Researcher: The target is the protein archease from Actinomycetota, possibly just one domain of it, and the binder is a nanobody.

Target sequence: MIRYEAIEHTADAGIRAYGSSLAGVFENCALGMMSLMIEAEGVEQRERVRIEAGGIDLEALLVAWLSEILFRVEAEGWAFGDFQVDEISDTSVSGSGIGERLDPEKHGVKMEIKAATYHMLEVGEKDGHWSAQVIFDV

Starting nanobody: EVQLVESGGGLVQPGGSLRLSCAASDYTFSIYYMGWYRQAPGKGREFVAAINNRGHANYADSVKGRFTISRDNSKNTVYLQMNSLRAEDTAVYYCAAAELGGDPKVYWGQGTQVTVSS

Structure prediction before any mutation:
Amino acid sequence: MIRYEAIEHTADAGIRAYGSSLAGVFENCALGMMSLMIEAEGVEQRERVRIEAGGIDLEALLVAWLSEILFRVEAEGWAFGDFQVDEISDTSVSGSGIGERLDPEKHGVKMEIKAATYHMLEVGEKDGHWSAQVIFDV
Amino acid sequence: EVQLVESGGGLVQPGGSLRLSCAASDYTFSIYYMGWYRQAPGKGREFVAAINNRGHANYADSVKGRFTISRDNSKNTVYLQMNSLRAEDTAVYYCAAAELGGDPKVYWGQGTQVTVSS
């Protein structure tokens, strides 16, 4: 089953993610975002980093979730190869990124993502299948 | 219980500026998310701008470049500087805030009217 796929939109980059649950689509969207920035499959699963976010609704929550991950990558030097959501509601998410300290030579830096945006932002469920779409400012 | 109090709305000419403020009444905690939403007559409530407790801001496409959100964590206050106002910016502007937690901890203000009219 496809977890995510890249979206190309003019000068920006994006991800459409899929999951069988709300937690799953958040995990897969985060993994898709990491795969735009680095060779995420080469990241060793050495450490677990706690990530929490809140928002007014699911769309705000997804942006907040991805923004906390970006903060850990950009400001704290993390490289993540997997994510696990432990608890999630319409307005709150808690979970972890799993990976190691970023090593540009090892992890193969692809692009810098400045921000997750509200442009064309979607989070929804149909017949038990969740999907999300996010466009990034690069 | 957190209460959000908006101020700064009013009547302004096209091309003018306004600065909205929203203060949270409870200073004993740091609100994770603060943002502005607006609702024009006959339309649904729409996102305008938001800022997290680290200062990362997000904007709707329709206001990007014209509006600036900022916050003062020491006062649990968020500001929306609105420049180059247009008639389509006319709406009731609502402040919203969210805390982290298992229970929904989402708060809304009562709204402040912004009217852009020549």

How does the starting design sit?

Modeller: Every structure and outcome here comes from prediction, with no binding measured, and residues are numbered sequentially along each chain rather than by an antibody scheme. The binder's Tyr33, Tyr37, Ala96, Val106 and Trp108 gather around Ile56 in a target loop, while CDR3 lies along the preceding strand. Binder Tyr32 and Arg54 reach Glu68 on a target helix. Binder Phe47 and Asn58 meet the target's Tyr118, and binder Asp61 hydrogen-bonds to its His119.

Researcher: What happens with Arg54 to Ser in CDR2 and Ala98 to Leu in CDR3?

Modeller: Predicted affinity is far lower, and the binder has no reliable placement. Arg54 forms a salt bridge with target Glu68 and rests against Phe71, despite the like charge of target Arg72 nearby. Serine has neither its reach nor its charge. Leucine may also crowd target Gly55, which Ala98 touches, so either mutation could be responsible.

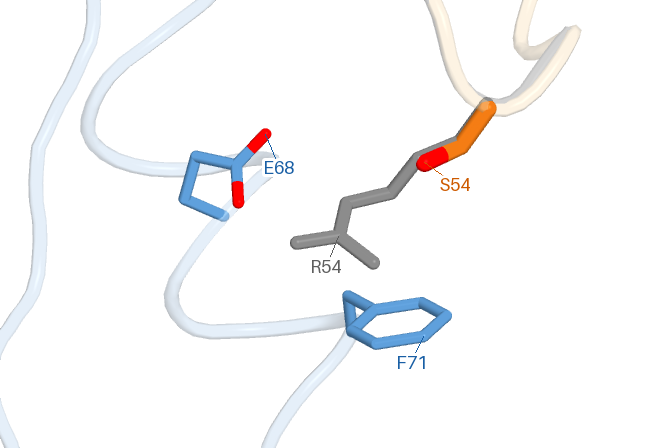
Arg54 to Ser overlaid on the earlier pose, with the old side chain gray, the new one orange and target Glu68 and Phe71 blue. Each close-up shows one of several predicted models, with close polar atoms joined by dashes; the discussion ignores those that don't recur across predictions.

Researcher: And Ala98 to Ile with Gly101 to Thr, both in CDR3?

Modeller: This variant underperforms badly in silico, with no dependable pose. Isoleucine puts a branched side chain where only a methyl group meets target Gly55. Threonine might restrict the backbone through which Gly101 hydrogen-bonds to target Ser92. Their effects can't be separated.

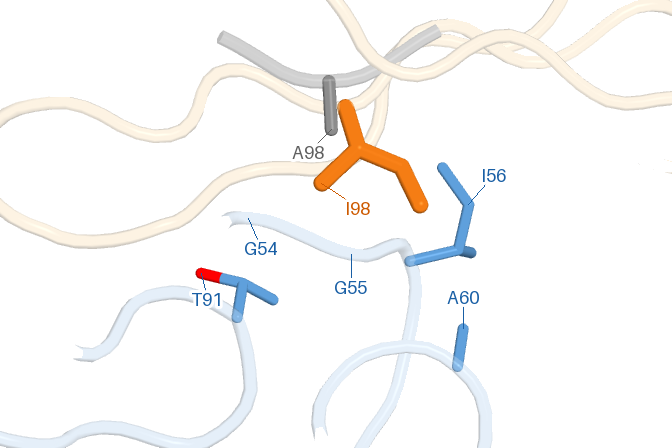
Ala98 to Ile overlaid near target Gly55, Ile56 and Thr91.

Researcher: What about Tyr33 to Asn in CDR1, with Ala98 to Met?

Modeller: The pair is predicted to destabilize the complex severely, leaving the docking uncertain. Tyr33 covers target Gly55, Ile56 and Ala60 and hydrogen-bonds to Tyr118. A small polar asparagine would probably cover that mostly nonpolar patch poorly, and methionine, though flexible, again adds bulk beside target Gly55.

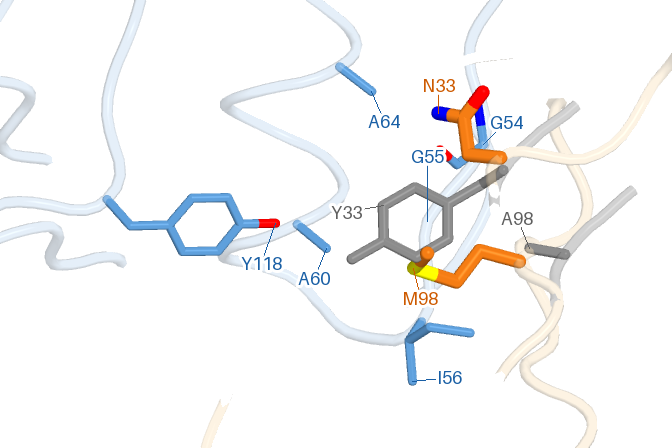
Tyr33 to Asn and Ala98 to Met overlaid near target Gly55, Ile56, Ala60 and Tyr118.

Researcher: Suppose Arg54 to Ser comes with Val106 to Thr in CDR3.

Modeller: That is predicted to be very harmful, and no clear binding mode emerges. Besides giving up the salt bridge to target Glu68, it puts a hydroxyl where Val106 makes nonpolar contact with target Ile56 and Thr91. Either could be costly.

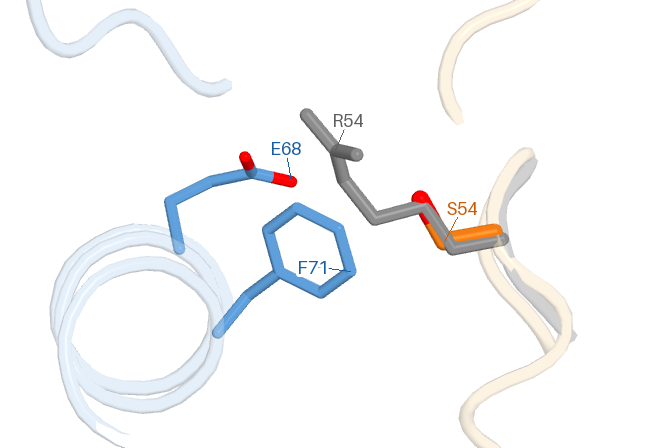
Arg54 to Ser overlaid beside target Glu68 and Phe71.

Researcher: How do Tyr32 to Ile and Tyr33 to Leu fare in CDR1?

Modeller: Together they outperform the starting design in silico, and this variant becomes the running best. Tyr32 touched target Gly54, Ala64 and Glu68, hydrogen-bonding to the last, whereas Ile32 keeps only Gly54. Leu33 retains only target Ile56 from the tyrosine's contacts. Elsewhere, binder Gly101 loses its bond to target Ser92, and framework Tyr37 gains a hydrogen bond to target Asp57. Smaller nonpolar side chains may let the binder settle differently around the loop, but neither mutation can be credited alone.

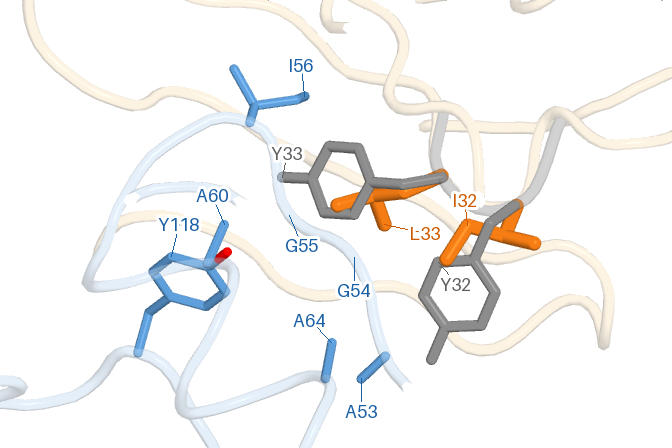
Tyr32 to Ile and Tyr33 to Leu near target Gly54, Ile56, Ala64 and Tyr118.

Researcher: On that background, what does Asn58 to Met do in CDR2?

Modeller: Predicted affinity is lower than for the running best, so it is not kept. Methionine preserves asparagine's contact with target Tyr118 and adds Val63, so the contacts don't explain the decline.

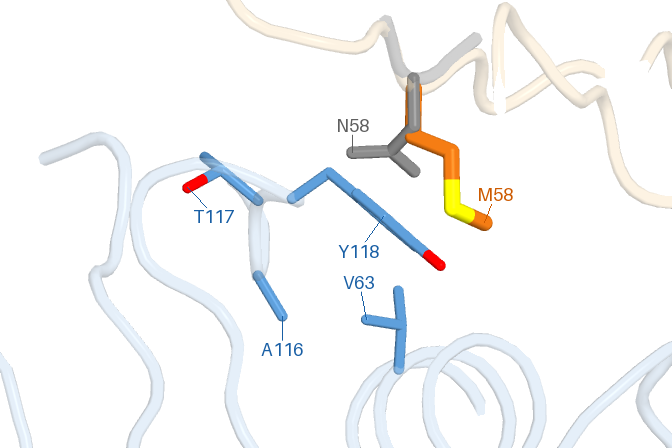
Asn58 to Met near target Val63 and Tyr118.

Researcher: And Gly101 to Arg?

Modeller: It is predicted to be strongly deleterious, and the binder's position becomes uncertain. Gly101 has no stable target contact in the running best, so no lost interaction accounts for this. Perhaps CDR3 needs glycine's backbone freedom here, which would also fit the earlier variant containing threonine.

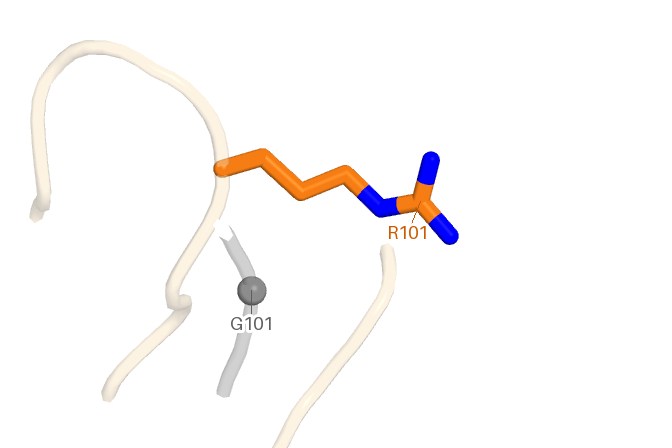
Gly101 to Arg, with no target residue near enough to be drawn.

Researcher: What of Arg54 to Leu with Ala96 to Glu in CDR3?

Modeller: They underperform by a wide margin in silico, without a convincing pose. Leucine might still touch target Phe71 but cannot pair with Glu68. Ala96 sits against target Ile56, where glutamate would probably bury a charge in nonpolar surroundings.

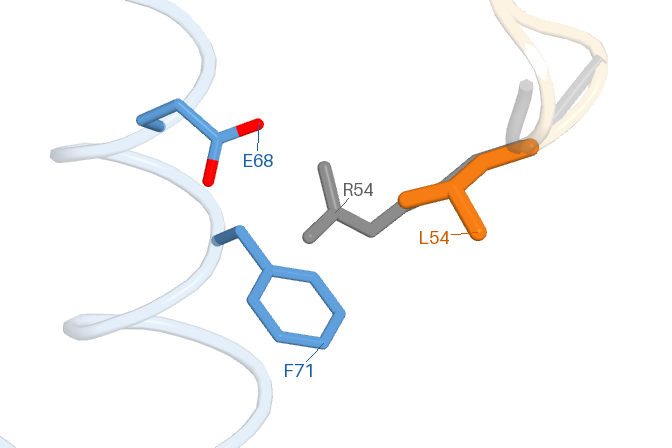
Arg54 to Leu overlaid beside target Glu68 and Phe71.

Researcher: How does Asn58 to Phe compare?

Modeller: It is predicted to be beneficial, and joins Ile32 and Leu33 in the running best. Phenylalanine keeps target Tyr118 and adds Val63, while binder His56 loses its contact with target Ala115. Methionine reached the same two partners yet fared worse than asparagine, so shape seems to matter: a rigid aromatic ring may fit against the tyrosine and valine better than a flexible chain.

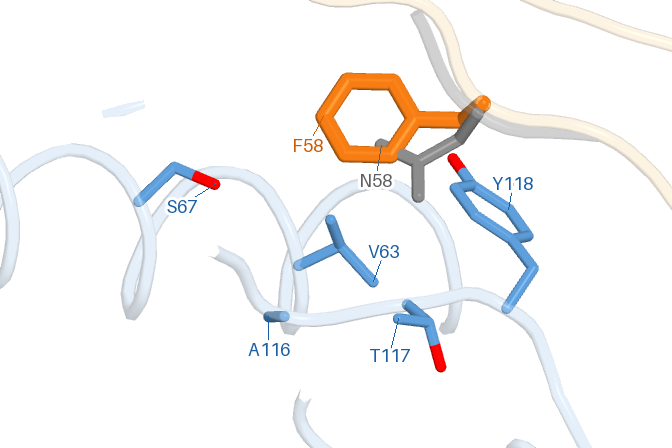
Asn58 to Phe near target Val63, Ser67 and Tyr118.

Researcher: What about Gly35 to Arg in CDR1 with Leu100 to Lys in CDR3?

Modeller: Predicted affinity is much lower, and the complex has no trustworthy arrangement. Gly35 only grazes target Ile56, but arginine would probably crowd the side chains around it. Leu100 lies against target Glu52 and Ala53. Lysine could in principle pair with that glutamate, but any such benefit fails to rescue the variant.

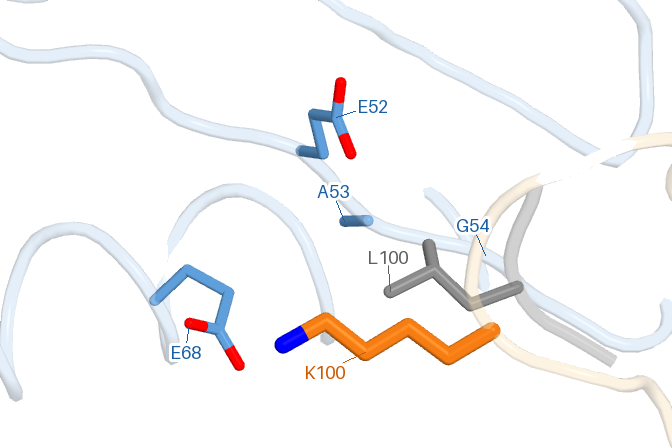
Leu100 to Lys overlaid near target Glu52, Ala53 and Gly54.

Researcher: And Arg54 to Ile with Phe58 to Lys?

Modeller: These are predicted to destabilize the complex greatly, with no settled pose. Isoleucine removes the charge facing target Glu68, while lysine replaces the ring against target Val63 and Tyr118 with a flexible, charged chain. Both CDR2 contacts could suffer.

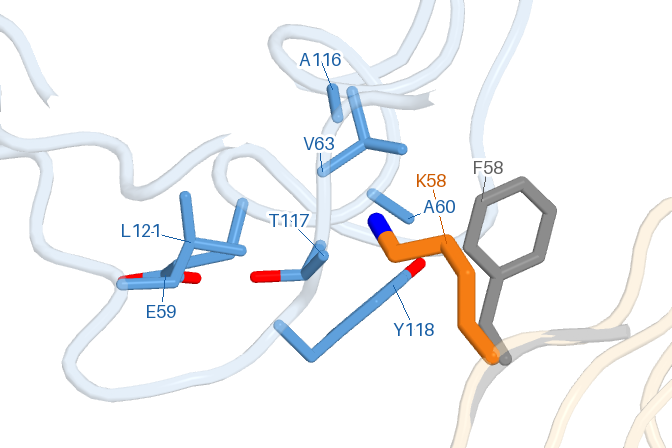
Phe58 to Lys overlaid near target Val63 and Tyr118.

Researcher: What if it is Arg54 to Val with Phe58 to Leu?

Modeller: The combination is predicted to be highly deleterious, and the docking is unresolved. Leucine keeps a nonpolar group for target Val63 and Tyr118, though without the ring. Valine cannot make the Glu68 salt bridge, so this says little about leucine by itself.

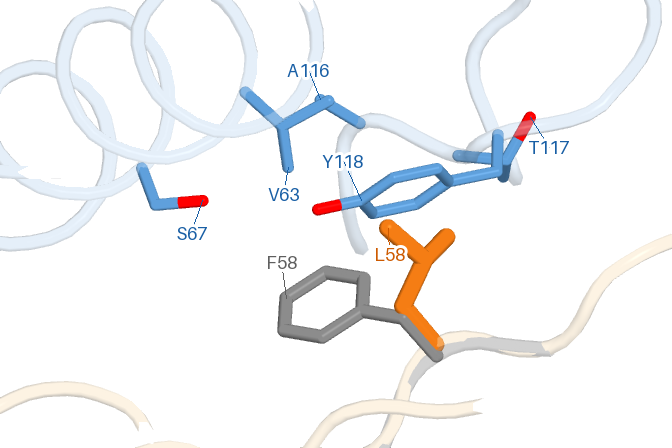
Phe58 to Leu overlaid near target Val63, Ser67 and Tyr118.

Researcher: What does Ala98 to Thr do alone?

Modeller: It falls far below the running best in silico and cannot be placed reliably. Ala98 now touches both Gly55 and Ile56 of the target. Since even this modest enlargement is costly, the space appears tight. Threonine's polarity may contribute, but crowding would also fit the variants containing leucine, isoleucine and methionine here.

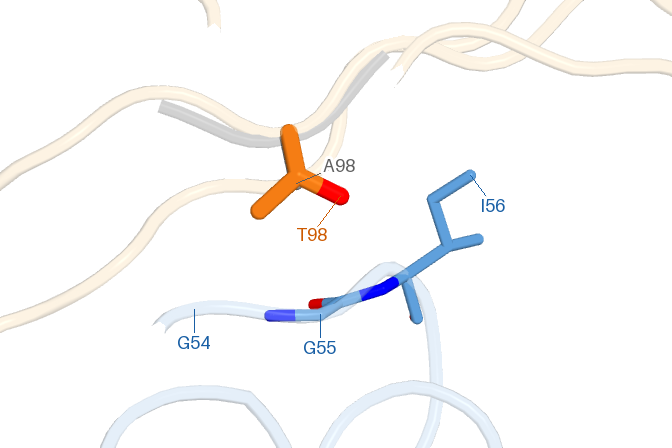
Ala98 to Thr overlaid near target Gly54, Gly55 and Ile56.

Researcher: And Ala98 to Ile with Pro104 to Gln, also in CDR3?

Modeller: The pair is predicted to be severely harmful, leaving the pose in doubt. Isoleucine probably crowds target Gly55 and Ile56. Pro104 rests on target Ser92 and may stiffen CDR3 in a way glutamine cannot, but its own importance isn't isolated.

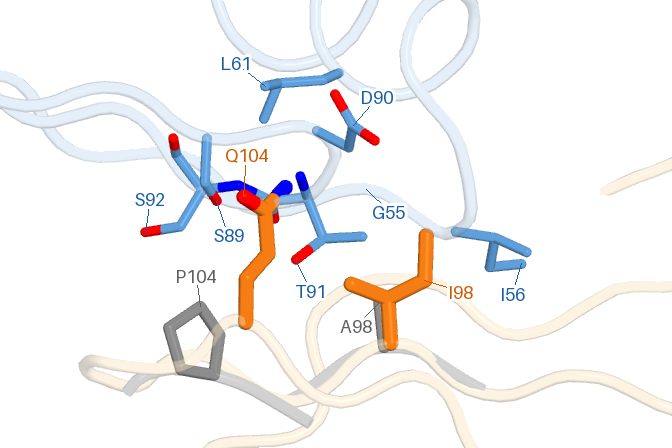
Ala98 to Ile and Pro104 to Gln overlaid near target Gly55, Ile56 and Ser92.

Researcher: How about Leu33 to Ala?

Modeller: Predicted affinity is sharply lower, with no well-defined complex. Leu33 presses against target Ile56, and a methyl group probably leaves a gap there. Although tyrosine could give way to leucine, the position seems to need substantial nonpolar bulk.

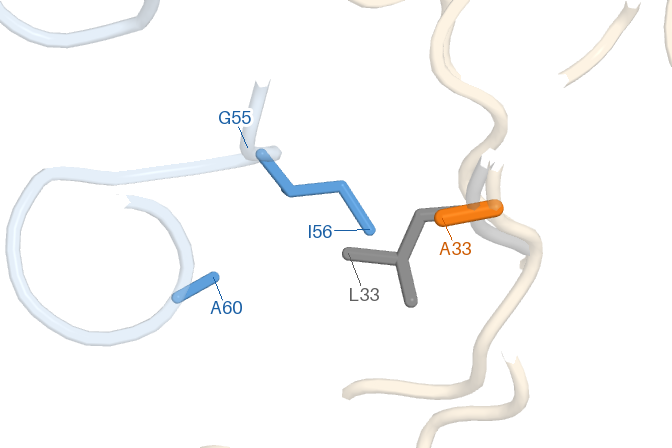
Leu33 to Ala overlaid near target Gly55, Ile56 and Ala60.

Researcher: And Arg54 to Asn?

Modeller: On its own it is predicted to be very harmful, and the binder finds no consistent position. Asparagine can hydrogen-bond, but it is short and neutral, so it probably replaces neither the salt bridge to target Glu68 nor the contact with Phe71. That loss could explain every variant lacking this arginine.

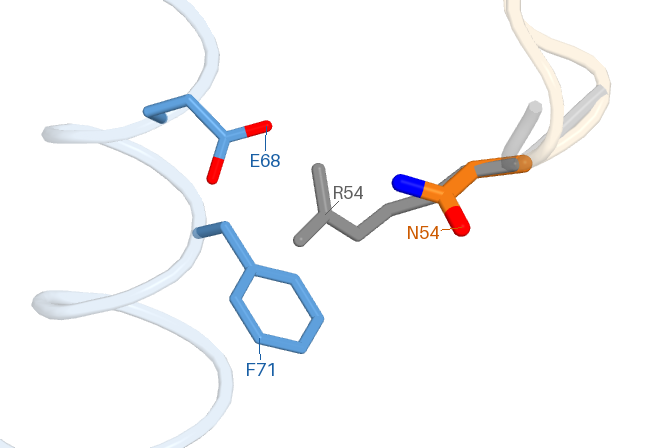
Arg54 to Asn overlaid beside target Glu68 and Phe71.

Researcher: Which design is best overall?

Modeller: The one carrying Tyr32 to Ile, Tyr33 to Leu and Asn58 to Phe. It far outperforms the start in silico, although confidence in its predicted interface is only moderate. The bond from binder Gly101 to target Ser92 is present again in this design.

Final sequence: EVQLVESGGGLVQPGGSLRLSCAASDYTFSIILMGWYRQAPGKGREFVAAINNRGHAFYADSVKGRFTISRDNSKNTVYLQMNSLRAEDTAVYYCAAAELGGDPKVYWGQGTQVTVSS

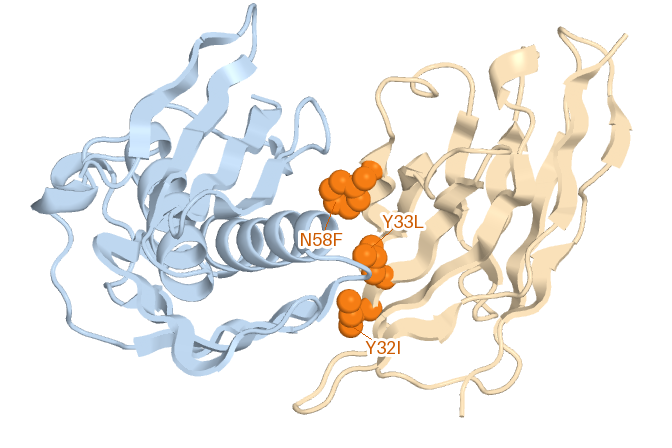
The whole final complex, with the target pale blue, the binder pale orange and the side chains that differ from the start as orange spheres.

Researcher: So what does this target want from a binder?

Modeller: The predictions favor a snug nonpolar surround for target Ile56, supplied by binder Leu33, Tyr37, Ala96, Ala98, Val106 and Trp108, with Ile32 against target Gly54. Binder position 33 appears to need bulk, while 98 does best as a small alanine. On either side, they favor binder Arg54 against target Glu68 and Phe71, and an aromatic ring at binder position 58 against target Val63 and Tyr118. The best design also has hydrogen bonds from binder Tyr37 to target Asp57 and binder Asp61 to target His119, though neither binder residue is varied.

The predictions argue against replacing the binder's Arg54 or Gly101, enlarging Ala98, shrinking Leu33 or using methionine at 58. Charged or polar additions around target Ile56 also look unfavorable, although that evidence comes mostly from paired mutations.